Designing an antibody Fv against an OmpR/PhoB-type domain

The starting design is an antibody Fv that sits across a loop and the neighbouring helices of its target, an OmpR/PhoB-type domain-containing protein from unclassified Candidatus Peregrinibacteria. All structures are modelled, and all effects on binding are predicted from them rather than measured.

Target: MIATHQATPKEFLIKNVRAASPPASRVEANTFTVECGHLKIDMLTRRFFVGSNFIFLRNKEFSLITYFVKNIGRVVSRTQILEEVWDRNIFCPTNTVDVHVSSLRRKIKKHLKHDLIKTVHCVGYIFEI

Starting design: VH: EVQLQESGPSLVKPSQTLSLTCSVTGDSVTSDTSNWIRKFPGNKLEYMGYISYKGRIYYNPSLESRISITRDTSKNQYYLQLNSVTTEDTATYFCARNTRKGPFVYWGQGTTLTVSS VL: QAVVTQESALTTSPGETVTLTCRSSTGAVGGINIANWVQEKPDHLFTGLIGGTSKRVPGVPARFSGSLIGDKAALTITGAQTEDEAIYFCALLDDDNWVFGGGTKLTVL

Numbering runs sequentially along each chain, not by an antibody scheme, and numbered residues without a chain label are the target's. The heavy chain covers D87 to N89 of the loop and forms salt bridges to E83, E84 and D87. The light chain meets F91 to P93, reaches H100 on a helix, and sets the aspartates of CDR-L3 against R58 and K60. This design is the first baseline, and edits carry forward only when a variant beats the baseline.

1. The heavy-chain edits are S to A at position 52, Y to M at 53 and R to M at 100, with light-chain I to T at 34. The serine and tyrosine lie against D87, the arginine pairs with E83, and the isoleucine covers C92 and P93. Predicted affinity falls steeply. No reliable pose emerges, so the loss cannot be traced to a particular contact.

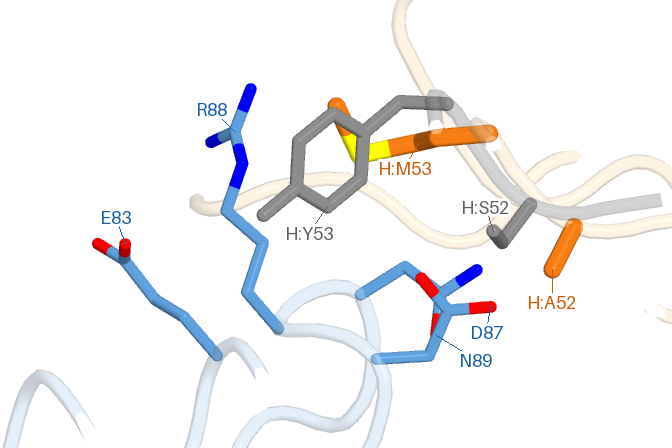
Heavy-chain Y to M at position 53 and S to A at 52 near D87 and R88, with old side chains gray, new ones orange and target residues blue. Throughout, dashed lines are the polar contacts of just the one model drawn; the text counts only contacts that most of the models share.

2. Heavy-chain T to Y at position 99 comes with light-chain D to K at 96. The threonine grazes N89, and the aspartate forms a salt bridge with K60. The variant comes out far behind in the prediction. Its placement is uncertain, though a lysine facing K60 would plausibly be repelled.

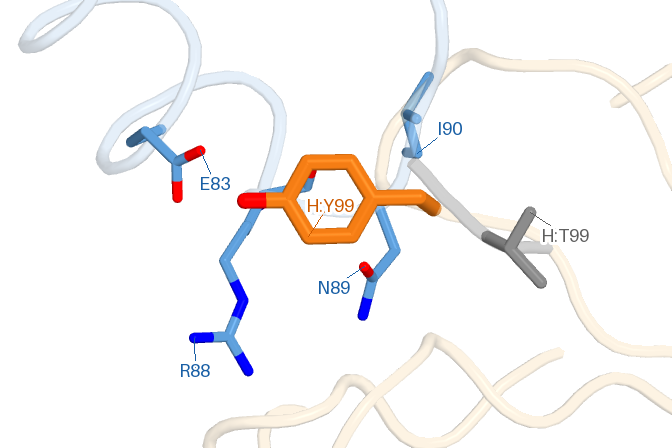
Heavy-chain T to Y at position 99 near R88 and N89, laid onto the baseline pose.

3. This variant combines heavy-chain S to G at position 31, S to N at 52 and P to L at 103 with light-chain D to S at 95. The heavy-chain residues line the target loop, while the aspartate pairs with R58 and hydrogen-bonds to the backbone of N59 and K60. A large fall in predicted affinity follows, without a dependable pose. Losing the aspartate's bonds is one possible cause.

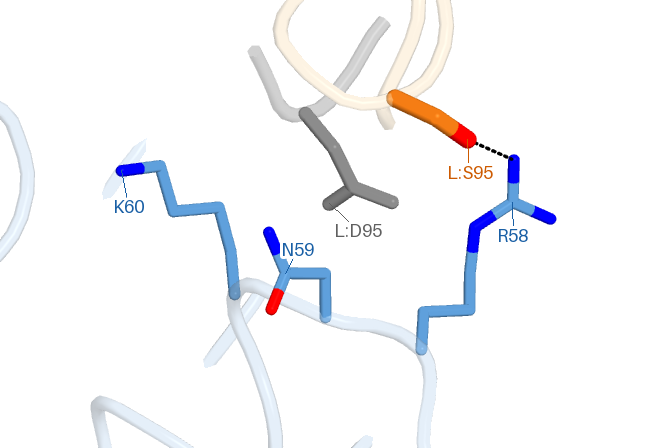
Light-chain D to S at position 95 beside R58, N59 and K60.

4. Heavy-chain D to Q at position 32 replaces a residue resting on N89, and light-chain D to Y at 96 replaces the partner of K60. The prediction puts the variant far behind. The new contacts are unresolved, but both edits remove negative charge near basic target residues, which may contribute.

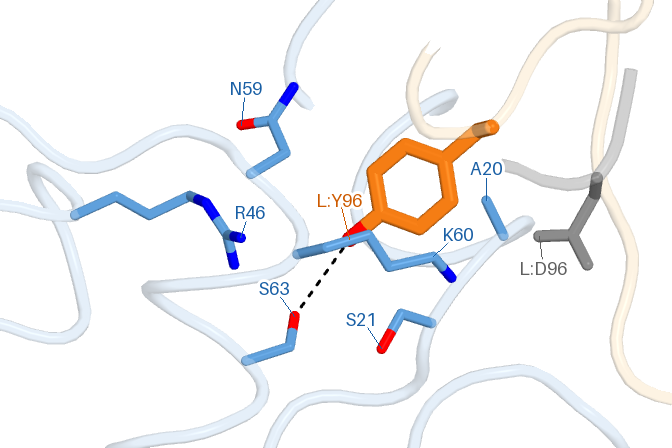
Light-chain D to Y at position 96 with N59, K60 and S63.

5. Both edits are light-chain: I to M at position 32, which contacts R58 and H100, and W to Y at 98, which brushes I90. Predicted affinity rises, and both enter the baseline. The pose shifts, parting light-chain K55 from F91. Methionine lies on V99 and H100, and tyrosine hydrogen-bonds to the N89 backbone. A flexible nonpolar side chain may suit the helix, and a hydroxyl the exposed loop, but neither edit is tested alone.

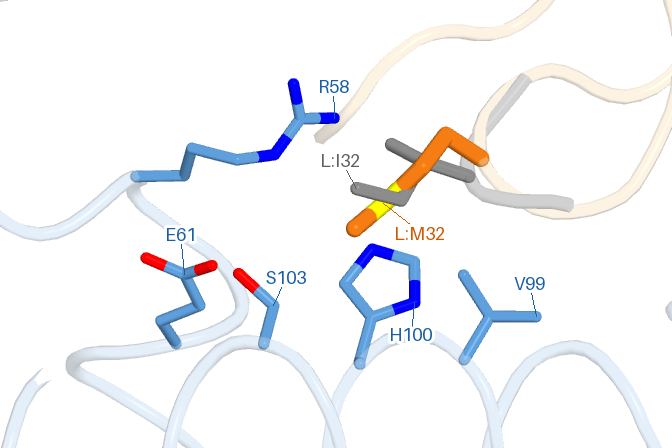
Light-chain I to M at position 32 with R58, V99 and H100.

6. Heavy-chain R to Y at position 56 and R to W at 100 replace the partners of D87 and E83. Light-chain M to Q at 32 and Y to H at 98 alter the contacts just made with the helix and N89. This variant lands far behind in the prediction. No trustworthy pose is available to separate lost charge pairing from changed packing.

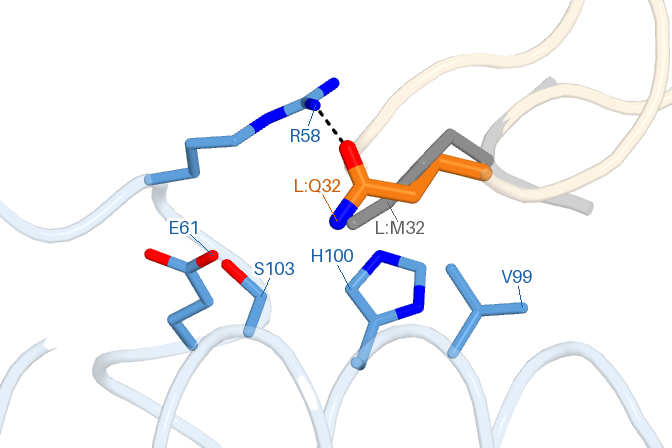
Light-chain M to Q at position 32 near V99 and H100.

7. Heavy-chain Y to W at position 50 and N to A at 98 accompany light-chain G to N at framework position 51 and D to P at 96. The first two skim N89, the glycine skims F91, and the aspartate pairs with K60. Predicted affinity falls sharply, and the model cannot settle on a placement. Crowding, or proline's constraint on CDR-L3, could be responsible.

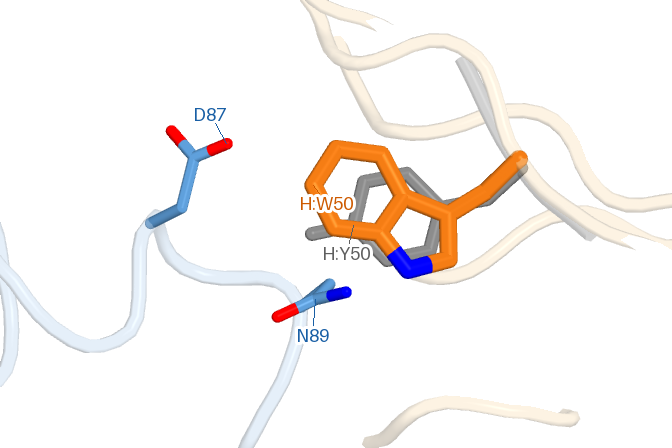
Heavy-chain Y to W at position 50 near D87 and N89, laid onto the baseline pose.

8. Heavy-chain N to D at position 98 changes a residue in faint contact with N89, and light-chain V to I at 57 changes one with no lasting target contact. Predicted affinity holds about level, so the baseline stays. Each new residue behaves like the old one, which probably explains the tie.

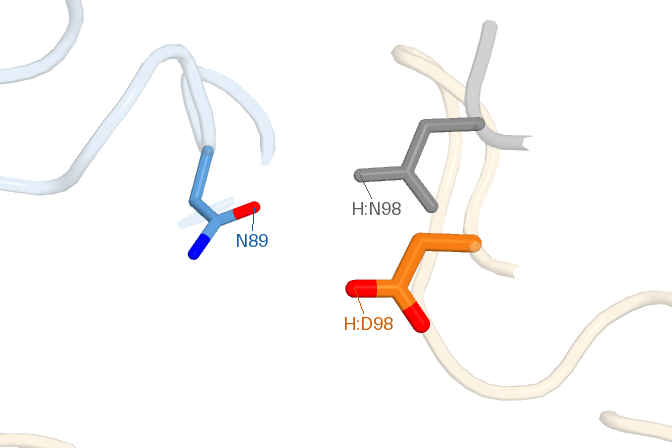
Heavy-chain N to D at position 98 beside N89.

9. The heavy chain takes D to K at position 32, now grazing R88, and R to K at 56, which pairs with D87 close to K60. The result is far behind in the prediction. The first lysine finds no steady partner, and the second touches D87 without a salt bridge. As the pose moves, heavy-chain R100 also loses E83. Lysine may lack arginine's reach, and added positive charge near R88 may be unwelcome.

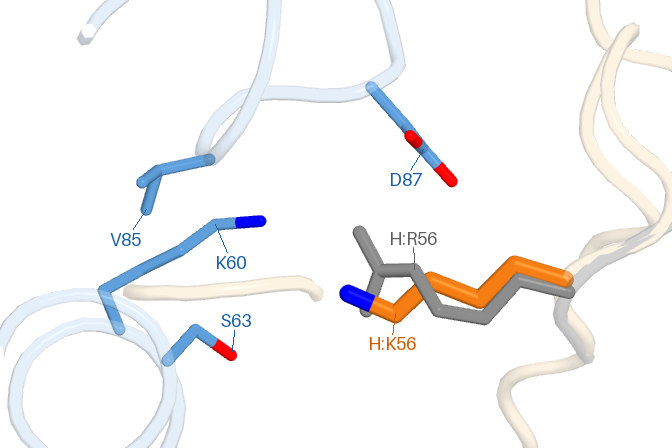
Heavy-chain R to K at position 56 near K60 and D87, with the old binder laid onto the new pose.

10. Light-chain D to E at position 94 and D to G at 95 replace aspartates that pair with R58, the second also holding the N59 and K60 backbone. Predicted affinity falls. Glutamate keeps its salt bridge, but glycine only grazes K60, and the shifted pose separates heavy-chain R100 from E83. The missing backbone hydrogen bonds are a likely cost.

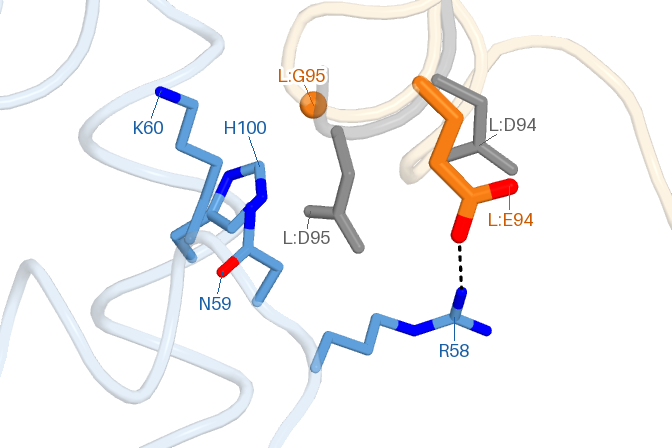
Light-chain D to G at position 95 and D to E at 94 with R58, N59 and K60.

11. Heavy-chain R to W at position 100 joins light-chain L to H at 93. The arginine pairs with E83 and leans on R88, while the leucine lies against I90. The variant comes out behind in the prediction. Tryptophan merely brushes F91, and histidine N89, so neither ring seems to replace the salt bridge or nonpolar packing given up.

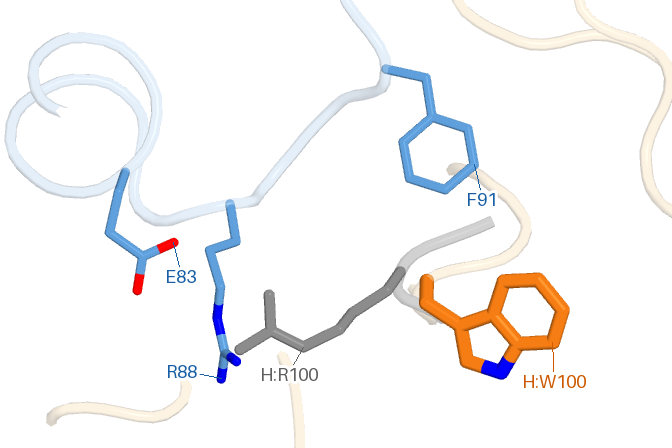
Heavy-chain R to W at position 100 with E83, R88 and F91.

12. Heavy-chain Y to F at position 53, against D87 and R88, is paired with light-chain D to G at 95, against R58, N59 and K60. There is a fall in predicted affinity. Phenylalanine keeps the packing, but glycine again gives up the aspartate's bonds, and heavy-chain R56 loses D87 as the pose shifts. Two losses sharing this glycine point toward it, without isolating it.

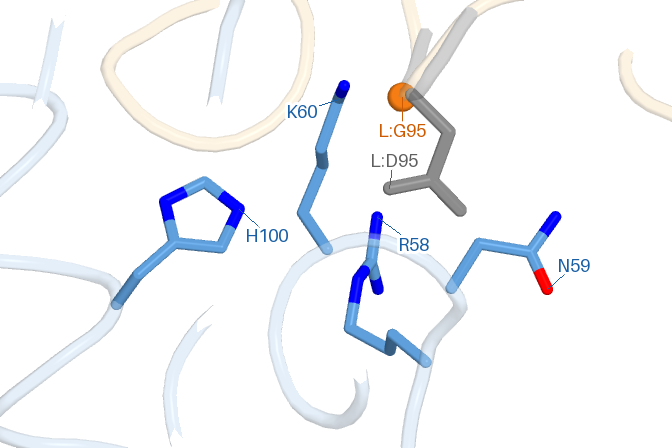
Light-chain D to G at position 95 beside R58, N59 and K60.

13. The edits are heavy-chain G to I at position 102, which skims F91, and light-chain D to S at 96, which pairs with K60. The prediction places this variant behind. Isoleucine finds no stable contact, and serine scarcely reaches N59 and K60. The binder moves, gaining contacts with R88 and N89 that apparently do not repay the lost salt bridges to K60, E83 and E84.

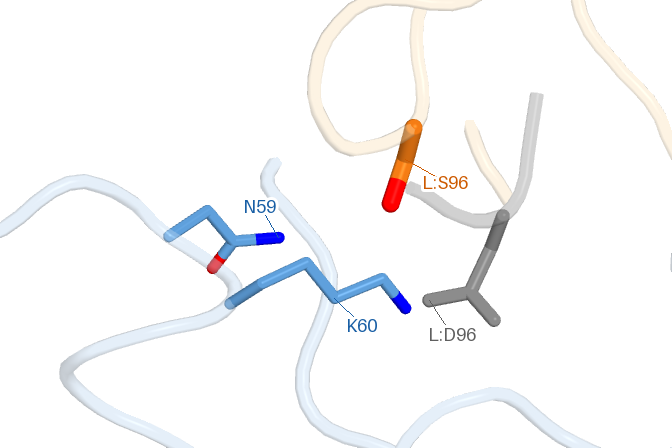
Light-chain D to S at position 96 beside N59 and K60.

14. Heavy-chain N to D at position 98, which grazes N89, returns with light-chain V to I at 29, N to I at 33 and T to N at 53, none in steady target contact. The variant comes out ahead in the prediction and becomes the baseline. Direct contacts explain little, as the aspartate only brushes F91 and the new asparagine P93. The gain may come from a shifted pose, in which heavy-chain R100 rests on I90, the light-chain G30 backbone bonds to N95, and light-chain K55 bonds to the I90 backbone. Salt bridges from heavy-chain R100 to E83 and light-chain D95 to R58 are lost.

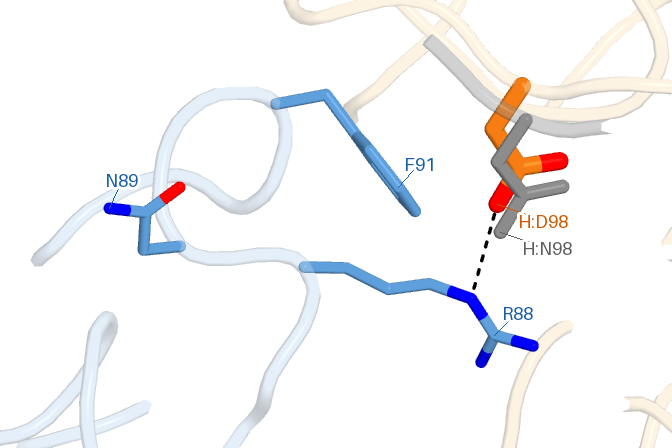
Heavy-chain N to D at position 98 with R88, N89 and F91.

15. Heavy-chain R to Y at position 100 comes with light-chain M to S at 32. The arginine lies on I90 and shares a backbone hydrogen bond with F91, while the methionine covers R58, V99 and H100. Predicted affinity is essentially unchanged, and neither edit is kept. Both new residues make only glancing contact, but heavy-chain R56 gains hydrogen bonds to the E84 and V85 backbone in the altered pose, perhaps compensating.

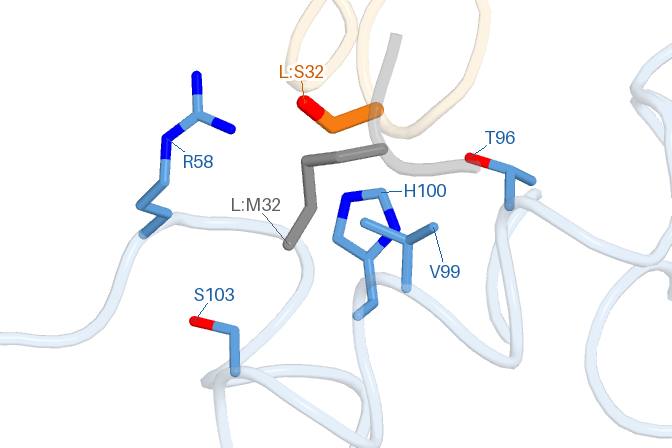
Light-chain M to S at position 32 with R58, T96, V99 and H100.

16. Heavy-chain S to D at position 52 changes a residue lightly touching D87, and light-chain D to L at 96 changes the partner of K60. Predicted affinity rises, and the baseline takes both edits. In a shifted pose, the aspartate lies against R88 and the leucine against N59, while light-chain K55 loses its bond to I90. An acid plausibly suits R88, and leucine's packing may offset the lost salt bridge, though their shares are unknown.

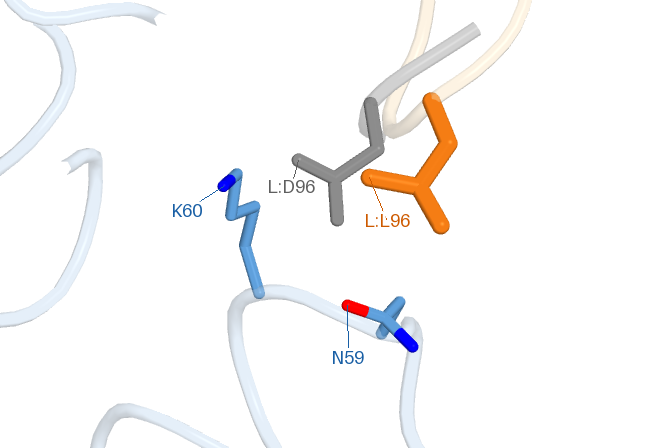
Light-chain D to L at position 96 beside N59 and K60.

17. Heavy-chain R to H at position 56 replaces the salt-bridge partner of D87, and light-chain I to R at 34 replaces the residue covering C92 and P93. The variant comes out far behind in the prediction. Histidine only grazes K10, arginine keeps just P93, and the changed pose brings heavy-chain D52 near the like-charged D87. Lost charge pairing and a charge on a nonpolar patch may both contribute.

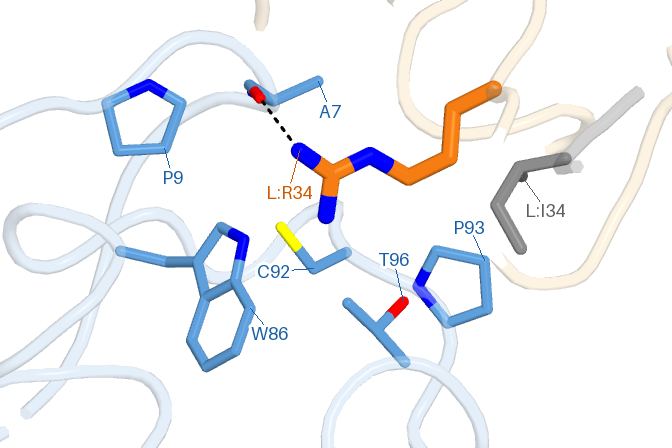
Light-chain I to R at position 34 with W86, C92 and P93.

The best design is variant 16, which also carries the edits of variants 5 and 14. It comes out far ahead of the start in the prediction, with a confidently modelled interface.

Final design: VH: EVQLQESGPSLVKPSQTLSLTCSVTGDSVTSDTSNWIRKFPGNKLEYMGYIDYKGRIYYNPSLESRISITRDTSKNQYYLQLNSVTTEDTATYFCARDTRKGPFVYWGQGTTLTVSS VL: QAVVTQESALTTSPGETVTLTCRSSTGAIGGMIIANWVQEKPDHLFTGLIGGNSKRVPGVPARFSGSLIGDKAALTITGAQTEDEAIYFCALLDDLNYVFGGGTKLTVL

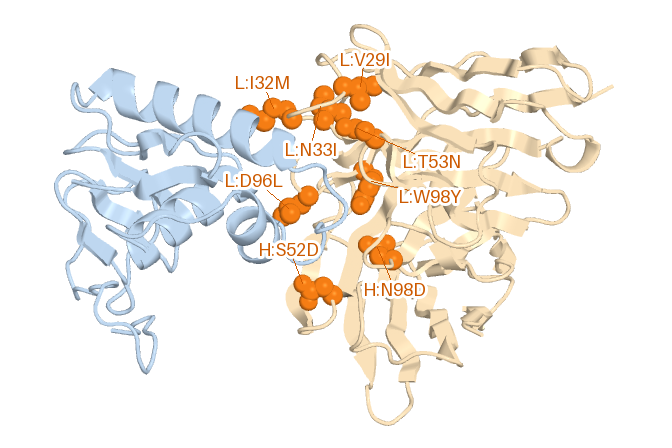
The final complex, with the target pale blue, the binder pale orange and side chains that differ from the start as orange spheres.

The predictions favor a binder that matches the charges of the target loop. D87 takes an arginine at heavy-chain 56 and a hydrogen bond from heavy-chain Y53. R88 takes acids at heavy-chain 52 and 98, the latter forming a salt bridge, with heavy-chain T33 and Y50 alongside. The stretch from I90 to P93 suits nonpolar packing, supplied by light-chain I34 and L93 and heavy-chain P103, with help from the long side chains of heavy-chain R100 and light-chain K55.

Around R58 to K60, the predictions favor an acid at light-chain 94 and an aspartate at light-chain 95 to hold the target backbone. Light-chain 96 can trade its salt bridge for leucine packing, at least alongside heavy-chain D52. Methionine at light-chain 32 fits V99 and H100, though it appears replaceable. The changes to avoid, all judged in combination with other edits, are replacing heavy-chain R56, shrinking light-chain D95, and placing positive charge at heavy-chain 32 or light-chain 34 or 96.